# Editing a minibinder for an ABC transporter subunit

The target was the ATP-binding subunit of a bacterial leucine/isoleucine/valine ABC transporter.

Target sequence: MFLLETRDLSVSYNEVPALRKVSIKAAKGEVISVLGPNGAGKTTLLKSISGLVPSEPGSKVFLNGEEIQNLAPHKITRLGVIHVPEGRQVFAELTVQENLEVAATRIGLAKARPNIERVYELFSELKPRKGQMAGTLSGGEQQMLAIGRAIVSEPLIMMIDEPSMGLAPVIVKRIFETLKKFVKDAGLTMLIVEQNAKLSLPMSDRVYIVSQGQIKLEGSVEEVKSDERIREMYFGGK

Starting minibinder sequence: MVVEIEIDEDGNVRVVPEEDPDKPWADEDVVMEILKKHGLTQLDEEEYTMPLKGSGEMIRDLLKARREKEAQ

Modelled complex:
Amino acid sequence: MFLLETRDLSVSYNEVPALRKVSIKAAKGEVISVLGPNGAGKTTLLKSISGLVPSEPGSKVFLNGEEIQNLAPHKITRLGVIHVPEGRQVFAELTVQENLEVAATRIGLAKARPNIERVYELFSELKPRKGQMAGTLSGGEQQMLAIGRAIVSEPLIMMIDEPSMGLAPVIVKRIFETLKKFVKDAGLTMLIVEQNAKLSLPMSDRVYIVSQGQIKLEGSVEEVKSDERIREMYFGGK
Amino acid sequence: MVVEIEIDEDGNVRVVPEEDPDKPWADEDVVMEILKKHGLTQLDEEEYTMPLKGSGEMIRDLLKARREKEAQ
Repeated sequence: MFLLETRDLSVSYNEVPALRKVSIKAAKGEVISVLGPNGAGKTTLLKSISGLVPSEPGSKVFLNGEEIQNLAPHKITRLGVIHVPEGRQVFAELTVQENLEVAATRIGLAKARPNIERVYELFSELKPRKGQMAGTLSGGEQQMLAIGRAIVSEPLIMMIDEPSMGLAPVIVKRIFETLKKFVKDAGLTMLIVEQNAKLSLPMSDRVYIVSQGQIKLEGSVEEVKSDERIREMYFGGK
Repeated sequence: MVVEIEIDEDGNVRVVPEEDPDKPWADEDVVMEILKKHGLTQLDEEEYTMPLKGSGEMIRDLLKARREKEAQ
């Protein structure tokens, strides 16, 4: 039933808990917002699913019903769990085109070409810059490229860590509009980590609110928006 | 041979060569010569690494090898 599920996922750094028995689930084609303040555990959640940090004994992570919590990160990526980390990670010494070609390493270039063209359609700002070194792009263009690299890799599930960070509002709006279109067109399952609910909730089906390494609330976006107490507590009395 | 290239959490490049008899995009000896030429460190039996800074020529060599194999 669920494409991705964590069960009692716990993570500590030097015996300091970062996640405390976190259980989340995502069905195929669902877009999930993961909201909370800095230090709440949002990044650790994505890193533990991606295999970048070890989880404590008893933790389970399932992809299509198969346990993945003990796999190396590259094996998890090969299964289609694609993690776009904070920080706009691009190969600065490669061109835009080369960055996209690297992301298609497990498929041949002939199969990668339609995916790369799709990225240029989704992020038209990148198309005139195909031959430009990625390190010379603006921060917004680098974020577009980082997301484009994820799109090219044909994700089964995409997990994006705070795509808005450090970007001007117009660029942020552009990125979220593009993500919404891509997810809808591809039927893609997505986890979006954000601090500002106004950015991610409009494209999301369900939300998890994380605080102090724990899930404090879960529900559909409609349920969360219709509950006046929750709206005032987490969204500032819209 | 299939070669996965990723940026890791520490800002390094990880290269994971893996045999794929159905979809080889470069011969193993070509890939390994490129890794040796650029001085990548072997982390374990599967993974190689180098700093992200200075990795561009290595990655371009791998991409060139892939294109040449696919052209055959």

Every structure and binding effect described here was computed, not measured.

## Step 1: Lys53His

Bearing Lys53His, the binder was predicted to bind far less strongly than the starting design, which served as the baseline. Lys53 sat in a binder loop and only grazed the target's Glu93, yet with histidine there the binder could not be placed reliably. So faint a contact did not explain the loss. The edit was dropped.

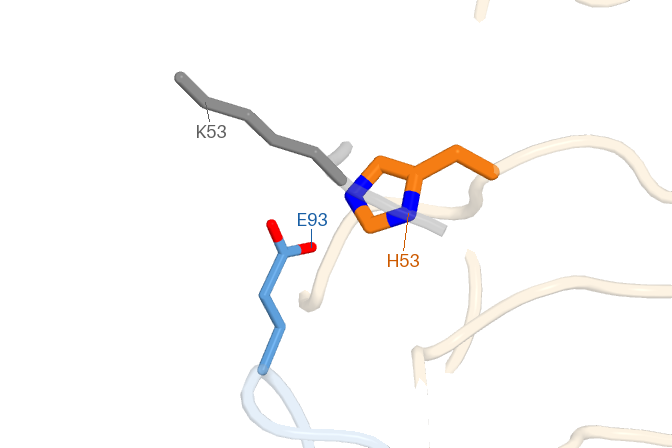
Lys53His near target Glu93, with the variant overlaid on the earlier pose (old side chain gray, new one orange, target residues blue). Here and below, any dashes link polar atoms that lie close in one sampled model; a bond that most other predictions lack is treated as absent in the text.

## Step 2: Gly54Tyr

After Gly54Tyr, modelled binding fell far below the baseline. The backbone of this loop glycine had hydrogen-bonded to the target's Glu93, whereas tyrosine found no lasting contact. Glycine allows backbone shapes that other residues resist, so tyrosine may have distorted the loop. Gly54 stayed.

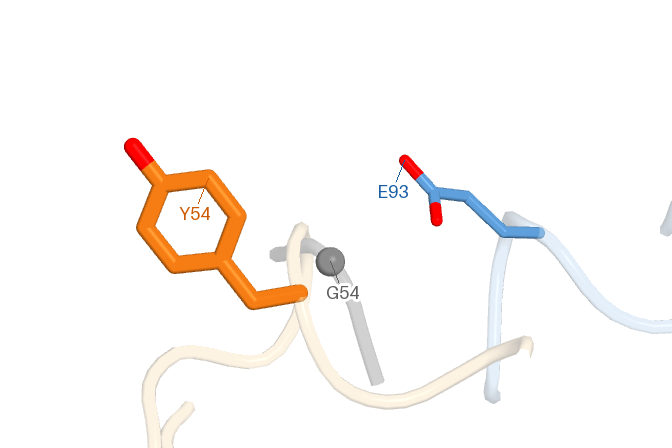
Gly54Tyr beside target Glu93.

## Step 3: Ile7Val/Glu47Asn/Gly56Ile/Leu63Val

The Ile7Val/Glu47Asn/Gly56Ile/Leu63Val change hurt predicted binding badly. In the binder's strands, Ile7 had rested against target Gln89, Val90 and Phe91, and Glu47 had hydrogen-bonded to target His74. In its second helix, Gly56 had bonded through its backbone to target Glu93, and Leu63 had touched target Glu98, Glu101 and Val102. The variant had no dependable bound arrangement, and no single edit could be blamed. All were discarded.

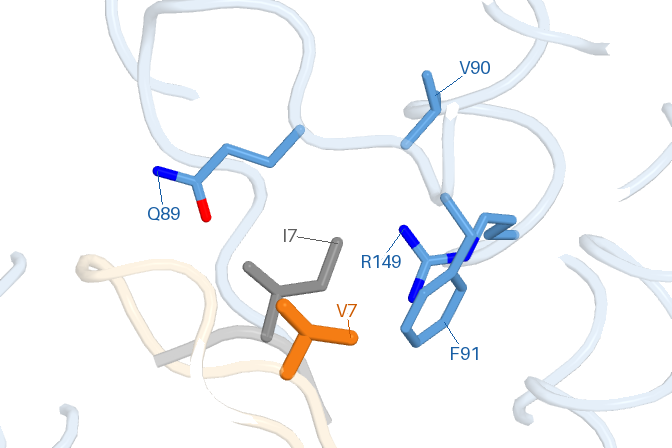
Ile7Val with target Gln89, Val90, Phe91 and Arg149.

## Step 4: Val3Ile/Val16Ala

With Val3Ile/Val16Ala, the complex was predicted to be tighter than the baseline. In the binder's first strand, Ile3 kept valine's backbone hydrogen bond to target Thr105 and added a backbone-to-backbone bond with it. In the second strand, the smaller Ala16 still touched target His74. Nearby, binder Glu18 gained a salt bridge to target Lys75, although binder Arg66 lost its hydrogen bonds to the target backbone.

The strands may have settled more favorably against the target, but neither edit could take the credit alone. Both entered the baseline.

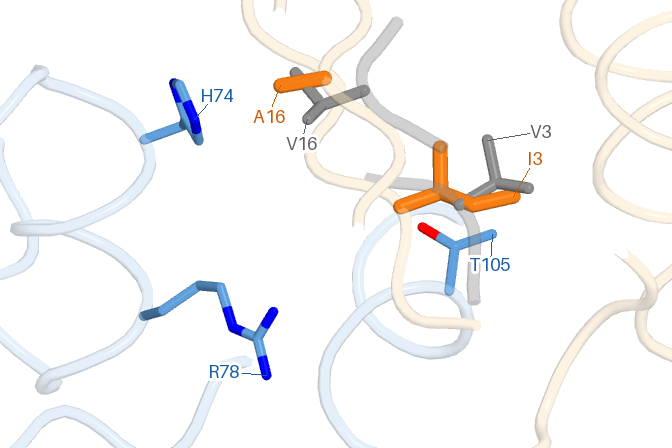
Val3Ile/Val16Ala with target His74, Arg78 and Thr105.

## Step 5: Val13Trp/Arg66Leu

Val13Trp/Arg66Leu made computed binding deteriorate sharply. In the second strand, Trp13 leaned on target Phe91, which valine had only brushed. In the second helix, Leu66 kept arginine's contact with target Leu109 and also reached Ala104 and Thr105. Meanwhile, binder Ile7 lost touch with target Val90, perhaps because tryptophan crowded that region. Added contact at the edited sites did not ensure a better prediction, and the pair was dropped.

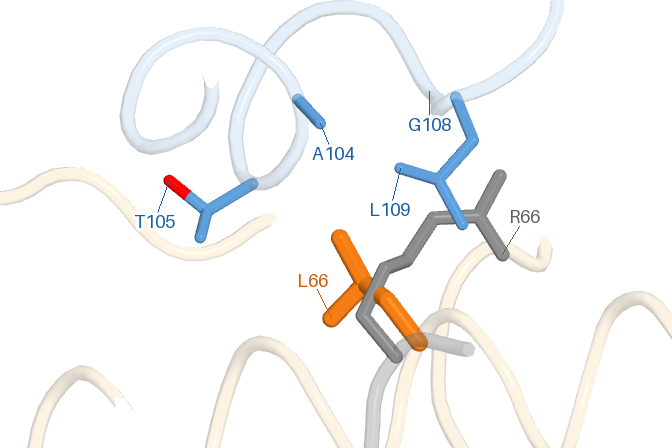
Arg66Leu with target Ala104, Thr105, Gly108 and Leu109.

## Step 6: Ala16Glu

For Ala16Glu, the prediction was much weaker binding than the baseline. Glu16 still touched target His74 and added a backbone hydrogen bond to target Arg78. However, binder Ile3 lost its backbone pairing with target Thr105, and binder Val2 and Glu4 lost contact with target Arg78 and His74, respectively. The longer, charged side chain may have nudged the first strand out of place. Ala16 was retained.

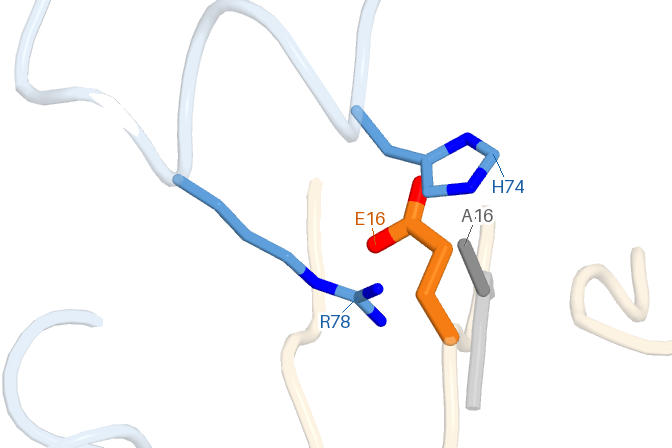
Ala16Glu beside target His74 and Arg78.

## Step 7: Ile3Val/Val13Ala

Carrying Ile3Val/Val13Ala, the binder was expected to bind less strongly than the baseline. With valine back at position 3, the backbone-to-backbone bond with target Thr105 disappeared, while Ala13 gave up a faint contact with target Phe91. This fitted a useful role for Ile3, though either edit could have caused the decline. Neither was kept.

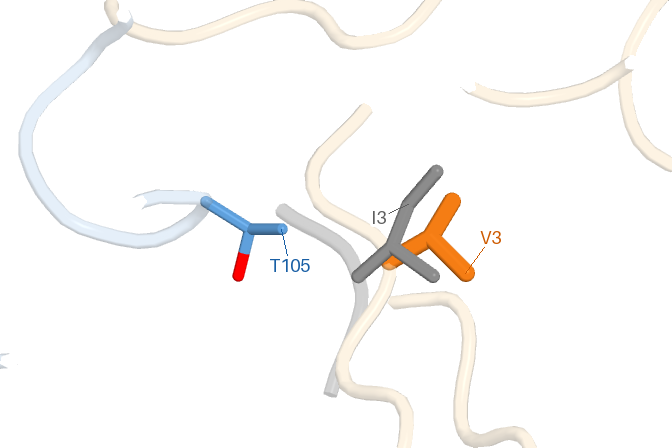
Ile3Val beside target Thr105.

## Step 8: Arg66Gln

After Arg66Gln, modelled binding rose above the baseline. Arginine had rested against target Leu109, whereas glutamine nestled against target Ala104 and Thr105 and hydrogen-bonded to their backbone. Farther along the helix, binder Glu70 gained a hydrogen bond to the backbone of target Leu109.

A shorter, neutral amide seemed well suited to this exposed backbone. Leucine had reached the same residues in step 5 but could offer no side-chain hydrogen bond, although its partner edit clouded the comparison. Gln66 joined the baseline.

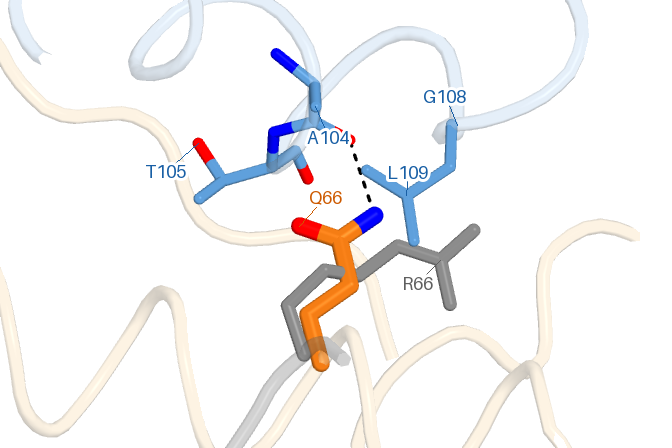
Arg66Gln with target Ala104, Thr105, Gly108 and Leu109.

## Step 9: Glu70Asp

The Glu70Asp change was roughly neutral for predicted binding. Near the end of the binder's second helix, glutamate had touched target Gly108 and Leu109 and bonded to the latter's backbone. The shorter aspartate stayed against Leu109 but exchanged the other contacts for a salt bridge to target Arg113. The trade appeared about even, and the baseline kept Glu70.

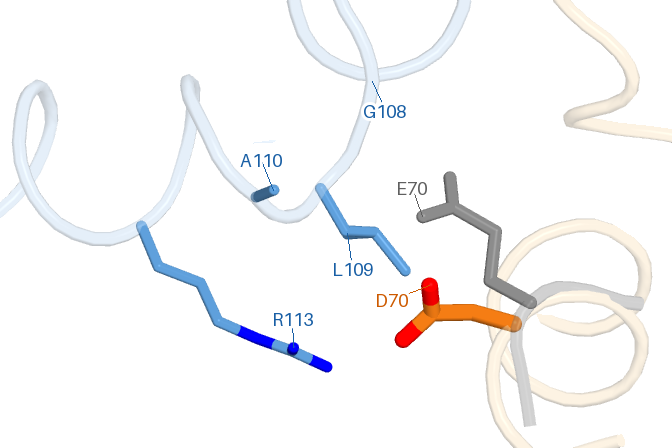
Glu70Asp with target Gly108, Leu109, Ala110 and Arg113.

## Step 10: Glu9Val/Val13Tyr

The complex bearing Glu9Val/Val13Tyr was predicted to be far looser than the baseline. In a binder loop, Glu9 had formed a salt bridge with target Lys47; valine touched Lys47 and Pro85 but supplied no countercharge. Tyr13 lay against target Phe91, as valine had. The lost charge pair, the extra bulk at position 13, or both could have been responsible. The edits were set aside.

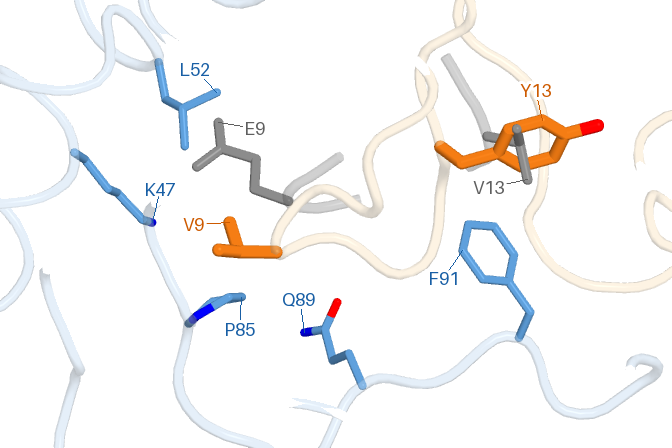
Glu9Val/Val13Tyr with target Lys47, Leu52, Pro85, Gln89 and Phe91.

## Step 11: Ile5Tyr

With Ile5Tyr, computed binding declined from the baseline. From the binder's first strand, Ile5 had contacted target Phe91, Val102 and Thr105. Tyrosine kept the latter two but lost Phe91, suggesting that a branched aliphatic side chain fitted this largely nonpolar patch better than a flat ring with a polar tip. Ile5 stayed.

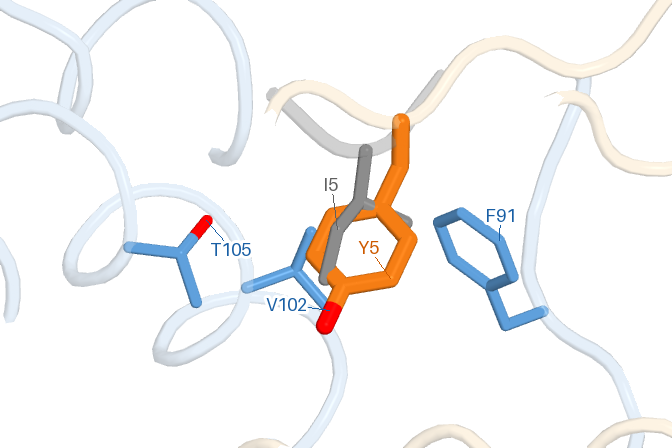
Ile5Tyr with target Phe91, Val102 and Thr105.

## Step 12: Ile7Ser/Glu46Leu/Glu47Tyr/Leu52Val

For Ile7Ser/Glu46Leu/Glu47Tyr/Leu52Val, the prediction was greatly weakened binding, with no trustworthy placement on the target. Binder Ile7 and the loop residue Leu52 had both touched target Phe91. Binder Glu46 and Glu47 had hydrogen-bonded to target His74, with Glu46 also forming a salt bridge to target Lys75. Shrinking the hydrophobic side chains while removing the acids probably undermined both patches, though the individual costs were unknown. The baseline was unchanged.

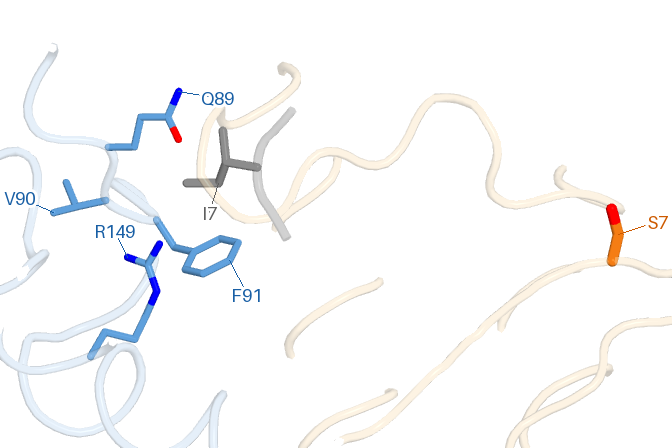
Ile7Ser, with the variant overlaid on the earlier pose, near target Gln89, Val90, Phe91 and Arg149.

## Step 13: Asp10Asn/Trp25Phe/Glu47Thr/Arg67Lys

Bearing Asp10Asn/Trp25Phe/Glu47Thr/Arg67Lys, the binder was predicted to bind more strongly than the baseline. In the binder's loops, position 10 had no stable target contact before or after, and Phe25 covered target Arg106, Ile107 and Gly108 just as tryptophan had. Thr47 lost glutamate's hydrogen bond and only skimmed target His74.

In the second helix, Lys67 kept arginine's contact with target Leu109 and added a salt bridge to target Glu101. Binder Glu70 also paired with target Arg113 while losing its bond to the Leu109 backbone. Better charge pairing was a plausible explanation, but no edit was tested alone. All four were carried forward.

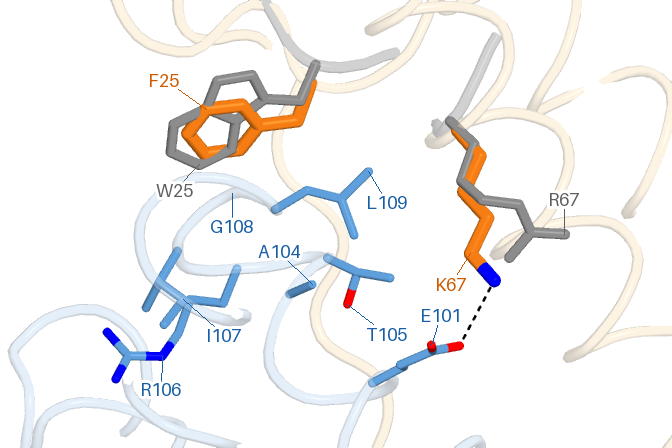
Trp25Phe/Arg67Lys with target Glu101 and the stretch from Ala104 to Leu109.

## Step 14: Lys23Asn

After Lys23Asn, modelled binding moved neither clearly up nor down. The loop lysine had placed a positive charge near target Arg78, while asparagine made no persistent contact. Any relief from repulsion may have been small, or offset by binder Glu18 fitting less closely against Arg78. The baseline kept Lys23.

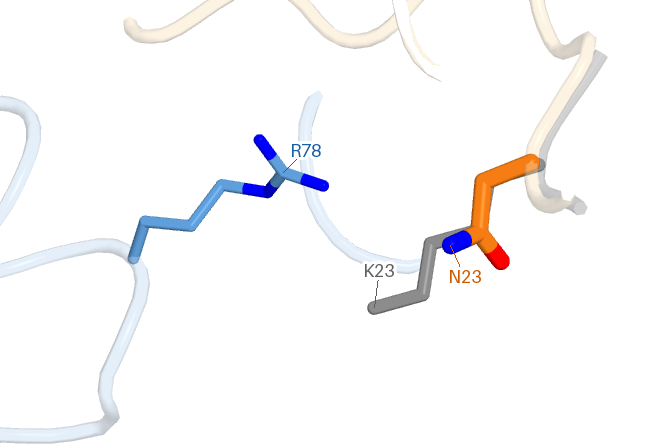
Lys23Asn near target Arg78.

## Step 15: Glu6Tyr

The Glu6Tyr change made little difference to predicted binding. In the first strand, glutamate had scarcely reached target Thr77, whereas tyrosine lay against target Pro73. Elsewhere, binder Ile7 lost target Val90, and binder Glu70 swapped its salt bridge for a hydrogen bond to the target backbone. The gains and losses apparently balanced, and the edit was not adopted.

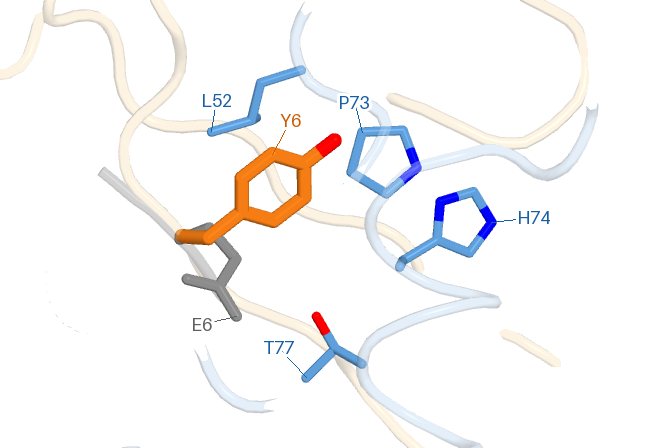
Glu6Tyr with target Leu52, Pro73, His74 and Thr77.

## The design and its interface

The best design came from step 13 and carried Val3Ile/Asp10Asn/Val16Ala/Trp25Phe/Glu47Thr/Arg66Gln/Arg67Lys. Its interface was modelled with confidence, and its predicted binding was far better than the starting design's.

Final sequence: MVIEIEIDENGNVRVAPEEDPDKPFADEDVVMEILKKHGLTQLDEETYTMPLKGSGEMIRDLLKAQKEKEAQ

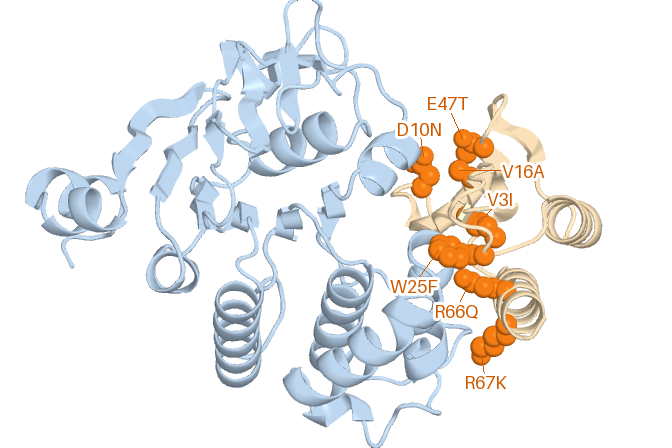
The whole final complex, with the target pale blue, the binder pale orange and side chains that differ from the start as orange spheres.

The predictions favored aliphatic side chains around target Phe91, supplied by binder Ile5, Ile7, Leu52 and Ile59. They also favored hydrogen bonds involving backbone: from binder Gly54, Ser55 and Gly56 to target Glu93, from binder Ile3 to target Thr105, and from the neutral amide of binder Gln66 to target Ala104. A small residue suited binder position 16, and an aromatic one at position 25 covered target Arg106 to Gly108.

Complementary charges surrounded these contacts. Binder acids at positions 4, 9, 18, 20, 46 and 70 met the target's lysines and arginines, with either glutamate or aspartate serving at 70. Binder Arg60 and Lys67 paired with target Glu98 and Glu101.

On the binder, the predictions disfavored tyrosine at 5 or 54, glutamate at 16 and histidine at 53. Every variant that replaced Ile7, Glu9 or Val13 also fared worse, though always alongside other edits, so the case for preserving those residues was less direct.